Design review of a minibinder against a Microbacterium DUF1905 domain-containing protein

The starting design was a 68-residue minibinder of four helices, modeled against a DUF1905 domain-containing protein from Microbacterium.

Starting design: QVFEFDESFLREYRRLQEEGRTRDAAFLVIMHALQNYDDEEAREFMRQFKEYRKDKDSSLIREFLRNN

Target: MADPRLEVYRRDQVYPVRMIIEFDGDVFRWDAREDSAWFFTAVPPELSEEIREIPRPYRGFGSVRVRAQIGGSEWSTSIFPGSSGSYVLPLKKKVRDAESLVEGGPVSVRLEVLDG

The binder's second helix lay across a largely aromatic patch formed by target W38, F40, F61, F80 and P90, presenting F27, L28, I30, M31 and L34 to it. Further along that helix, Q35 hydrogen-bonded to the target backbone. The first helix sat against target R33 and D35, the third met target S76, and the fourth reached target F80 and R59. All the structures and binding outcomes described here were computed, and none was measured.

Each mutant was made from, and compared with, the best binder so far, called the baseline.

The first mutant carried F64->I in the fourth helix, which I'd call a predicted winner for binding. The phenylalanine had rested on target F80, whereas the isoleucine made no lasting contact. Elsewhere, binder D39 gained a salt bridge to target R65 and a backbone hydrogen bond to target S76, while binder D38 lost its salt bridge to target K94. The benefit may therefore have come from the binder settling differently. This mutant became the baseline.

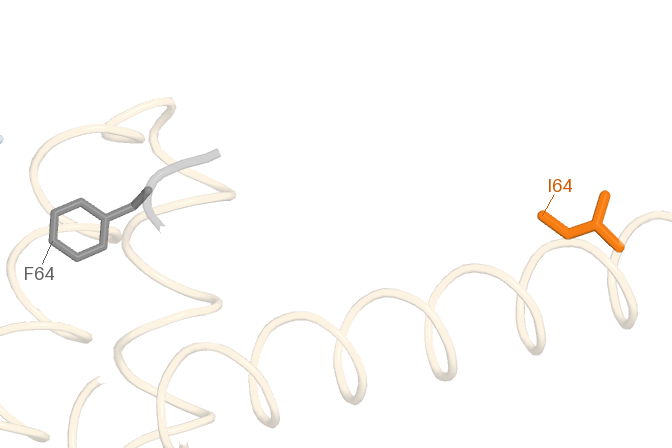
Close-up of F64->I with the old binder laid onto the new pose, the old side chain gray and the new one orange; target residues, blue in close-ups, are too distant to be drawn here. Only one of the repeated predictions is pictured each time, with dashes for its possible hydrogen bonds; the text follows the consensus of the predictions, so the two can differ.

What E12->L in the first helix and I30->L in the second did together to predicted binding was reduce it. Binder position 12 still lay against target R33, and position 30 still met target F61 and F80. The contacts did not explain the loss, and neither mutation could be blamed alone. Both were dropped.

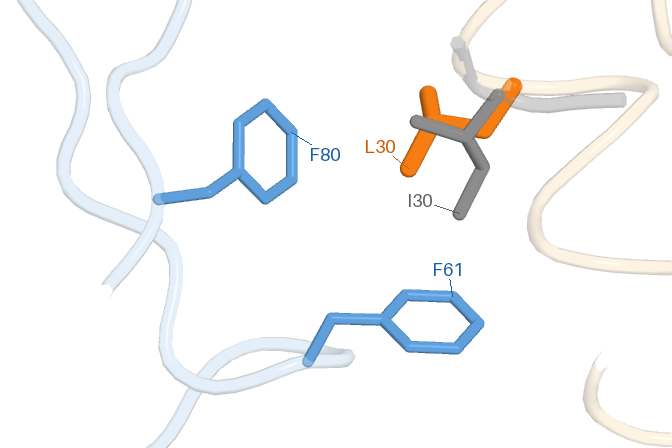
The I30->L site with target F61 and F80.

H32->D in the second helix and D39->W in the third, applied together, yielded a binder predicted to be tighter. Binder H32 had only grazed target R33 and W38, but the aspartate formed a salt bridge with the arginine and a hydrogen bond with the tryptophan. Binder W39 traded the salt bridge to target R65 for packing against that residue and kept the backbone hydrogen bond to target S76. Binder F9 also settled against target R33. An acid complements an arginine's charge and an indole can lie along its side chain, so either mutation could have helped. Both joined the baseline.

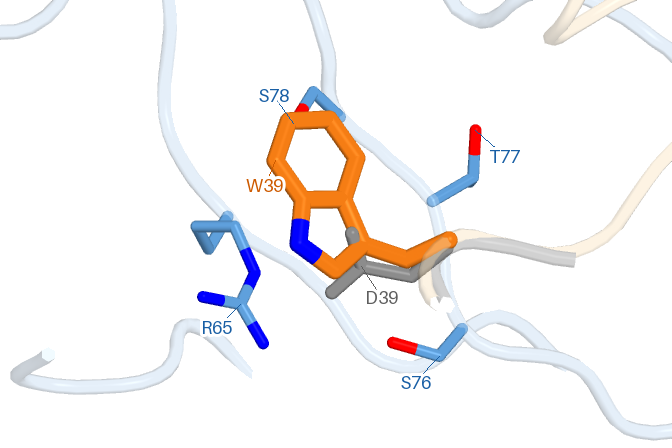
The D39->W site with target R65, S76, T77 and S78.

When I30->L and M31->F were modeled together in the second helix, the complex was destabilized. Binder L30 kept target F61 and F80 as partners. Binder F31 still met target W38, F40 and F80 but lost P90, and nearby binder F27 came away from target W38 and F80. A rigid ring may have fitted this patch less well than a flexible methionine, although I30->L had now appeared in two weaker mutants and could have contributed. The pair was not kept.

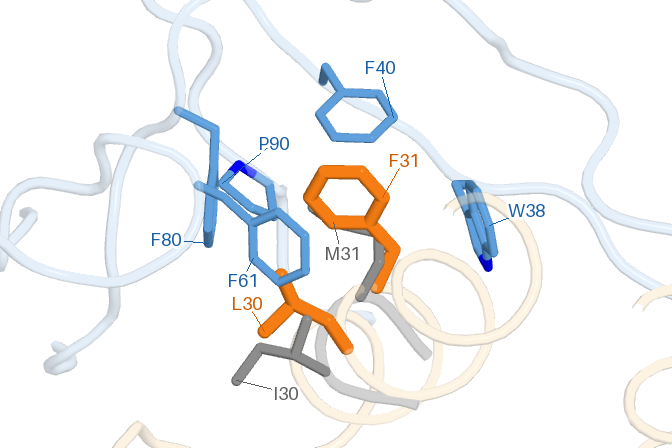
M31->F and I30->L among target W38, F40, F61, F80 and P90.

Next came M31->E alone: predicted binding deteriorated sharply against the baseline. The methionine had nestled among target W38, F40, F80 and P90, and with glutamate there the binder could not be placed reliably. The likely cause was the cost of burying a charge among nonpolar rings. Methionine stayed.

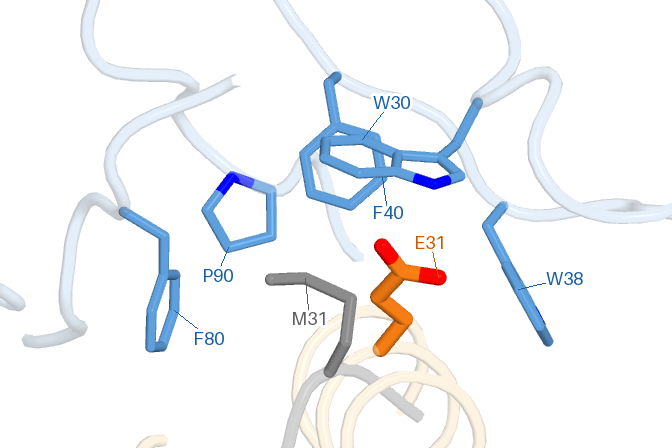
The M31->E site with target W30, W38, F40, F80 and P90.

Carrying F9->L in the first helix and Q35->D in the second, the binder was predicted to interact more weakly than the baseline. The leucine scarcely reached target R33, where the phenylalanine had packed. Binder D35 kept its contact with target W38 and its backbone bond to target K93, and turned a hydrogen bond with target R96 into a salt bridge. However, it lost the bond to the backbone of target F39, perhaps because aspartate is shorter and lacks glutamine's amide donor. Among other shifts, binder F27 and D32 lost interactions with target W38, and binder M31 left target P90. The two mutations' effects could not be separated, and neither was retained.

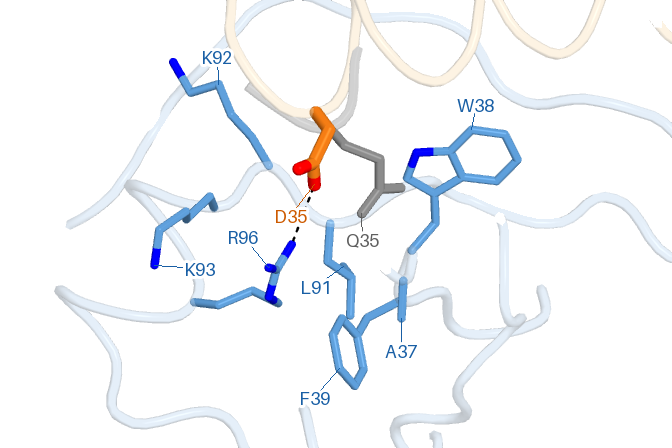
The Q35->D site with target residues including W38, F39, K93 and R96.

I'd call R23->K, early in the second helix, neutral for predicted binding. The arginine had leaned on target F61, while the lysine only brushed it, suggesting that this contact contributed little. The baseline kept arginine.

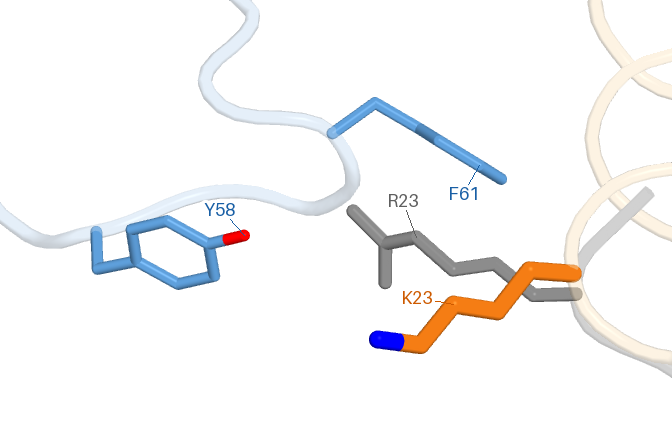
The R23->K site with target Y58 and F61.

What Q35->Y did to computed binding was reduce it severely. The glutamine had lain against target W38 and hydrogen-bonded to target R96 and the backbones of target F39 and K93. The tyrosine mutant gave no trustworthy arrangement of the complex. A bulky ring probably could not reproduce the amide's fit and bonding, a reading also consistent with the aspartate mutant. Glutamine stayed.

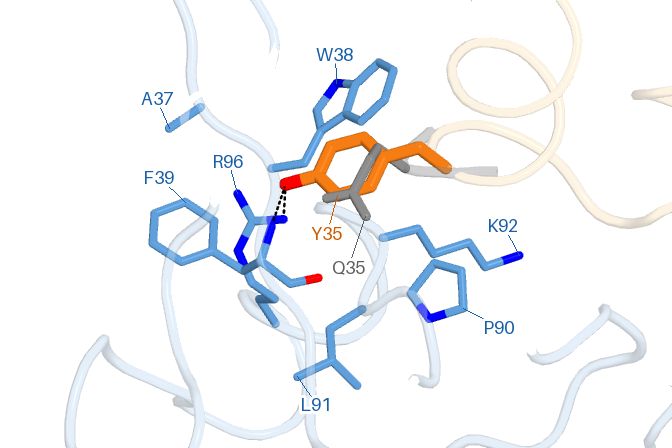
The Q35->Y site with target residues including W38, F39, P90 and R96.

D6->Y, in the loop before the first helix, and N36->W, in the second helix, together yielded a far looser binder in the prediction. Binder D6 had been marginally in touch with target R33, and the tyrosine found no stable partner. Binder N36 had skimmed target K92 and K93, and the tryptophan packed against K93. Removing an acid near an arginine or adding bulk beside the lysines might have hurt, but these modest contact changes did not account for so large a loss. Both mutations were discarded.

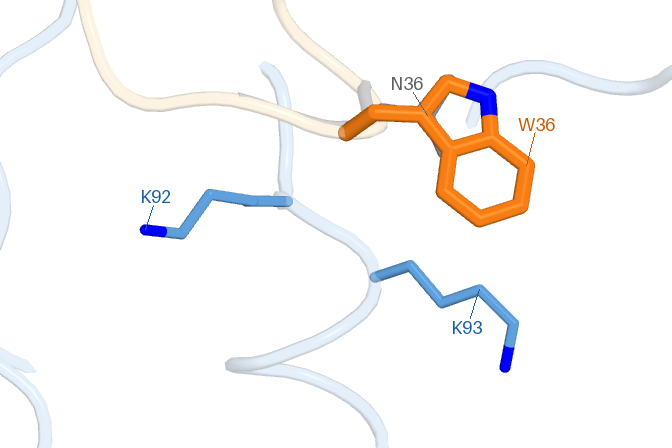
The N36->W site with target K92 and K93.

When F27->Y and M31->E were modeled together, the complex was greatly destabilized. Binder F27 had contacted target W38, F61 and F80, sharing the aromatic patch with binder M31, and the mutant had no dependable placement on the target. Because M31->E alone had already done the same, the result said little about tyrosine at position 27. The baseline stood.

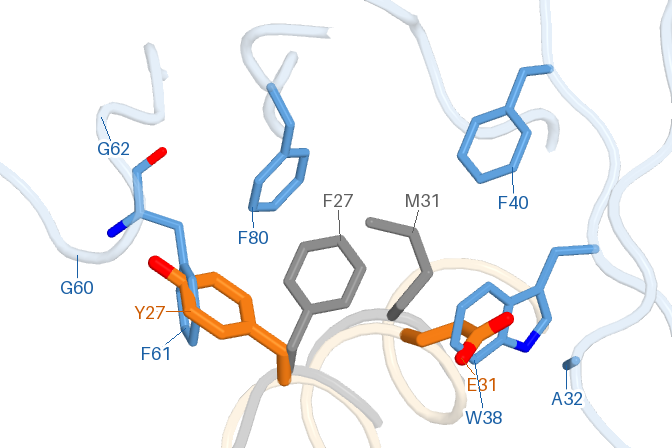
F27->Y and M31->E, with the mutant laid onto the earlier design's pose, beside target residues including W38, F40, F61 and F80.

Then came A26->L in the second helix: predicted binding held steady. Leucine touched target F61 as alanine had. Binder D6 gained a salt bridge to target R33 and binder W39 reached target T77, but these additions brought no clear benefit, and the mutation was not carried forward.

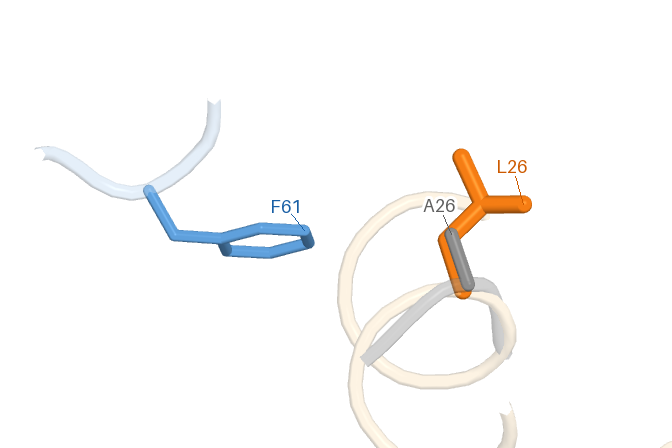
The A26->L site with target F61.

Carrying I30->V, the binder formed a modeled interaction that roughly matched the baseline's. The shorter side chain kept target F80 and let go of target F61. Position 30 thus appeared to tolerate a smaller beta-branched residue, though isoleucine remained in place.

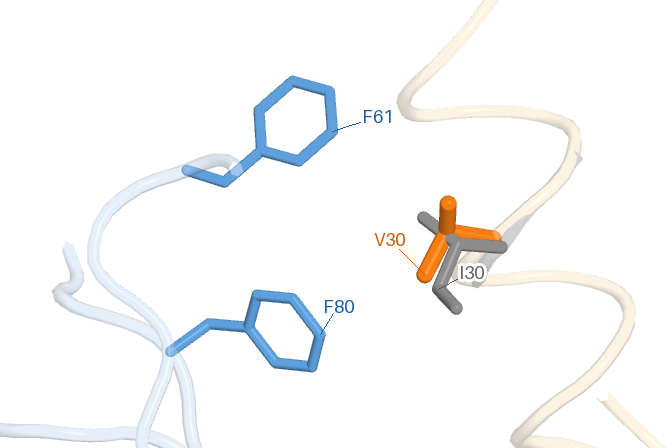
The I30->V site with target F61 and F80.

On the prediction, I'd call S8->D in the first helix neutral. The serine had hydrogen-bonded to target R33 and D35. The aspartate lost those bonds and put a like charge near target D35, and binder F9 also slipped off target R33. These changes looked unfavorable yet cost little, possibly because water could compensate at this polar site. Serine was retained.

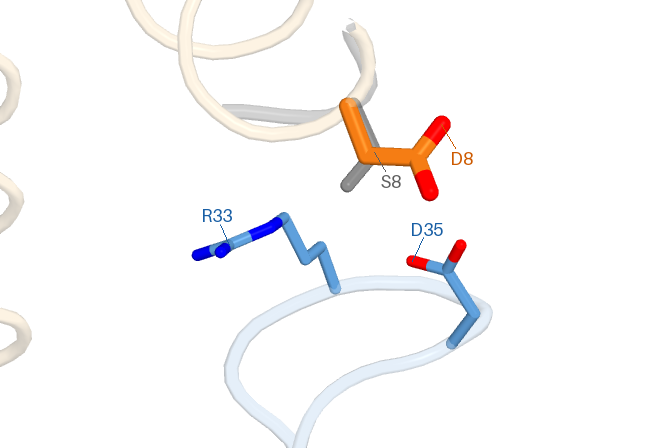
The S8->D site with target R33 and D35.

What E18->A, also in the first helix, did to predicted binding was essentially nothing. Neither side chain made a persistent contact with the target, so there was little to gain or lose. The baseline was unchanged.

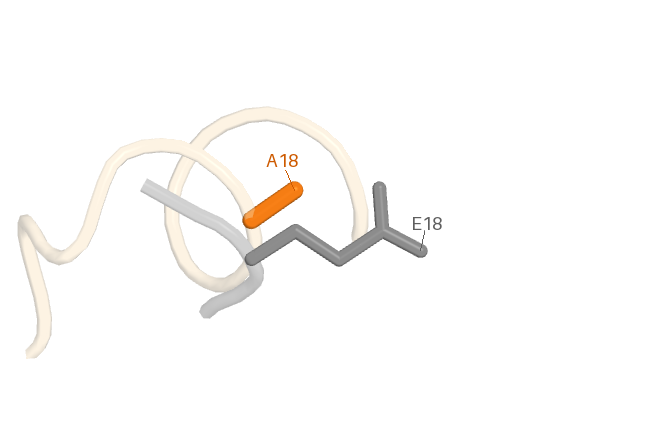
The E18->A site, with no target residue near enough to be drawn.

F9->R, applied to the baseline, yielded a binder expected to be much looser. The phenylalanine had packed against target R33, whereas the new arginine held no contact, and binder S8 lost its hydrogen bond to target R33. Since S8->D had shed those same interactions without a clear penalty, their loss alone was an unlikely explanation. Placing a positive charge near the target's arginine was a more plausible cause. The mutation was dropped.

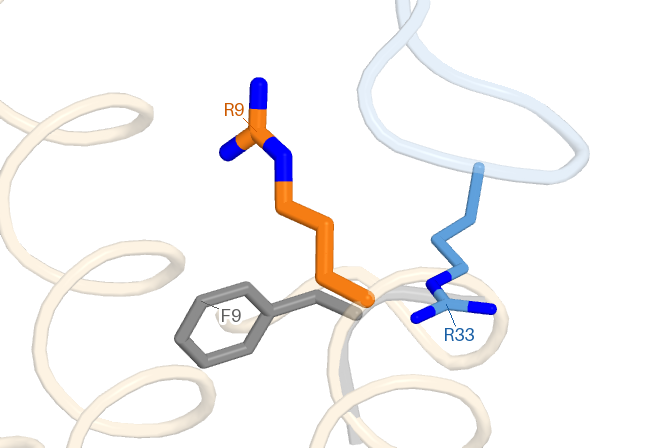
The F9->R site with target R33.

When I64->W was modeled in the fourth helix, the complex was stabilized. Where isoleucine had lacked a steady partner, tryptophan lay against target F80 and the target loop residues R59, G60, F61 and S63. Salt bridges formed from binder D6, R11 and D38 to target R33, E34 and K94, respectively. In exchange, binder L34 left target P90, and binder Q35 and W39 lost their respective hydrogen bonds to target R96 and S76. Size alone could not explain this position, since isoleucine had beaten phenylalanine. The indole probably helped by reaching a loop that neither earlier residue had engaged. This mutant became the baseline.

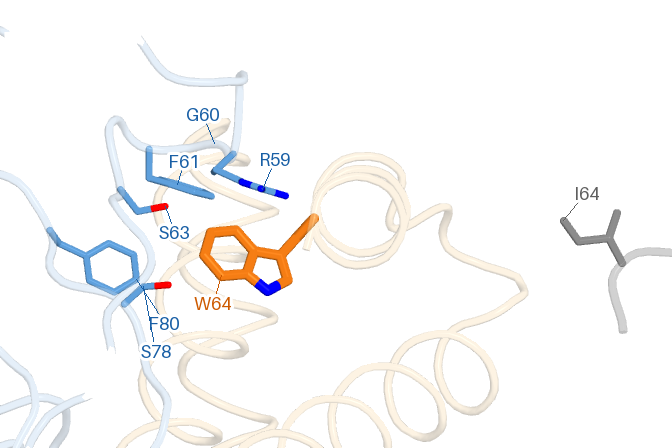
I64->W, with the old binder laid onto the new pose, beside target R59, G60, F61, S63, S78 and F80.

Next door came E63->D: computed binding stayed about level with the baseline. The glutamate had made only glancing contact with target Y58, and the shorter aspartate had no regular partner, so little seemed to depend on that contact. The mutation was not adopted.

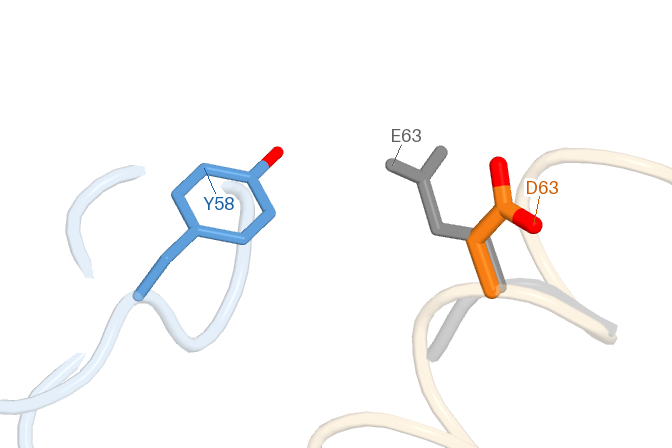
The E63->D site with target Y58.

The best design overall carried H32->D, D39->W and F64->W, the last reached by way of isoleucine. It was predicted to bind far better than the starting design, and its interface was modeled with confidence.

Final design: QVFEFDESFLREYRRLQEEGRTRDAAFLVIMDALQNYDWEEAREFMRQFKEYRKDKDSSLIREWLRNN

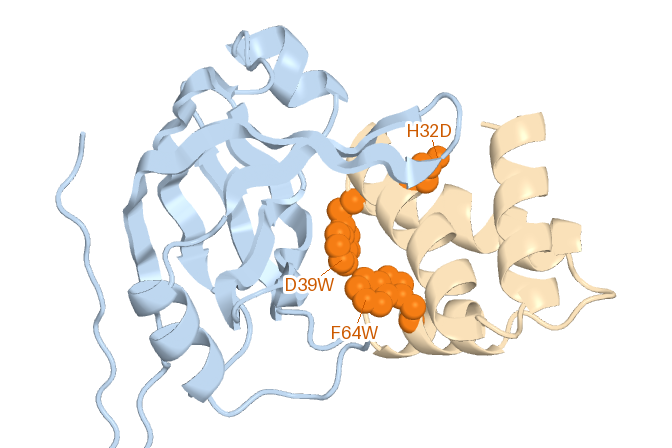
The whole final complex, with the target pale blue, the binder pale orange and the side chains that differ from the start shown as orange spheres.

The predictions favored a binder that covered target W38, F40, F61, F80 and P90 with a nonpolar helix face. That face had phenylalanine at binder position 27, flexible methionine at 31 and isoleucine or valine at 30, flanked by the untested leucines at 28 and 34. Beside it, they favored glutamine at binder position 35, bonded to the target backbone, and tryptophan at 64, spanning target F80 and the loop from R59 to S63. They also favored, as a pair, aspartate at binder position 32 facing target R33 and W38 and tryptophan at 39 against target R65. Near target R33, phenylalanine remained the preferred residue at binder position 9, while the mutations tried at binder positions 8, 18, 23, 26 and 63 made little difference.

The clearest things to avoid in the binder, on these predictions, were a negative charge at 31, a bulky ring at 35 and a positive charge at 9. D6->Y with N36->W was also strongly disfavored. E12->L with I30->L, I30->L with M31->F, and F9->L with Q35->D carried smaller predicted penalties, each known only for the pair.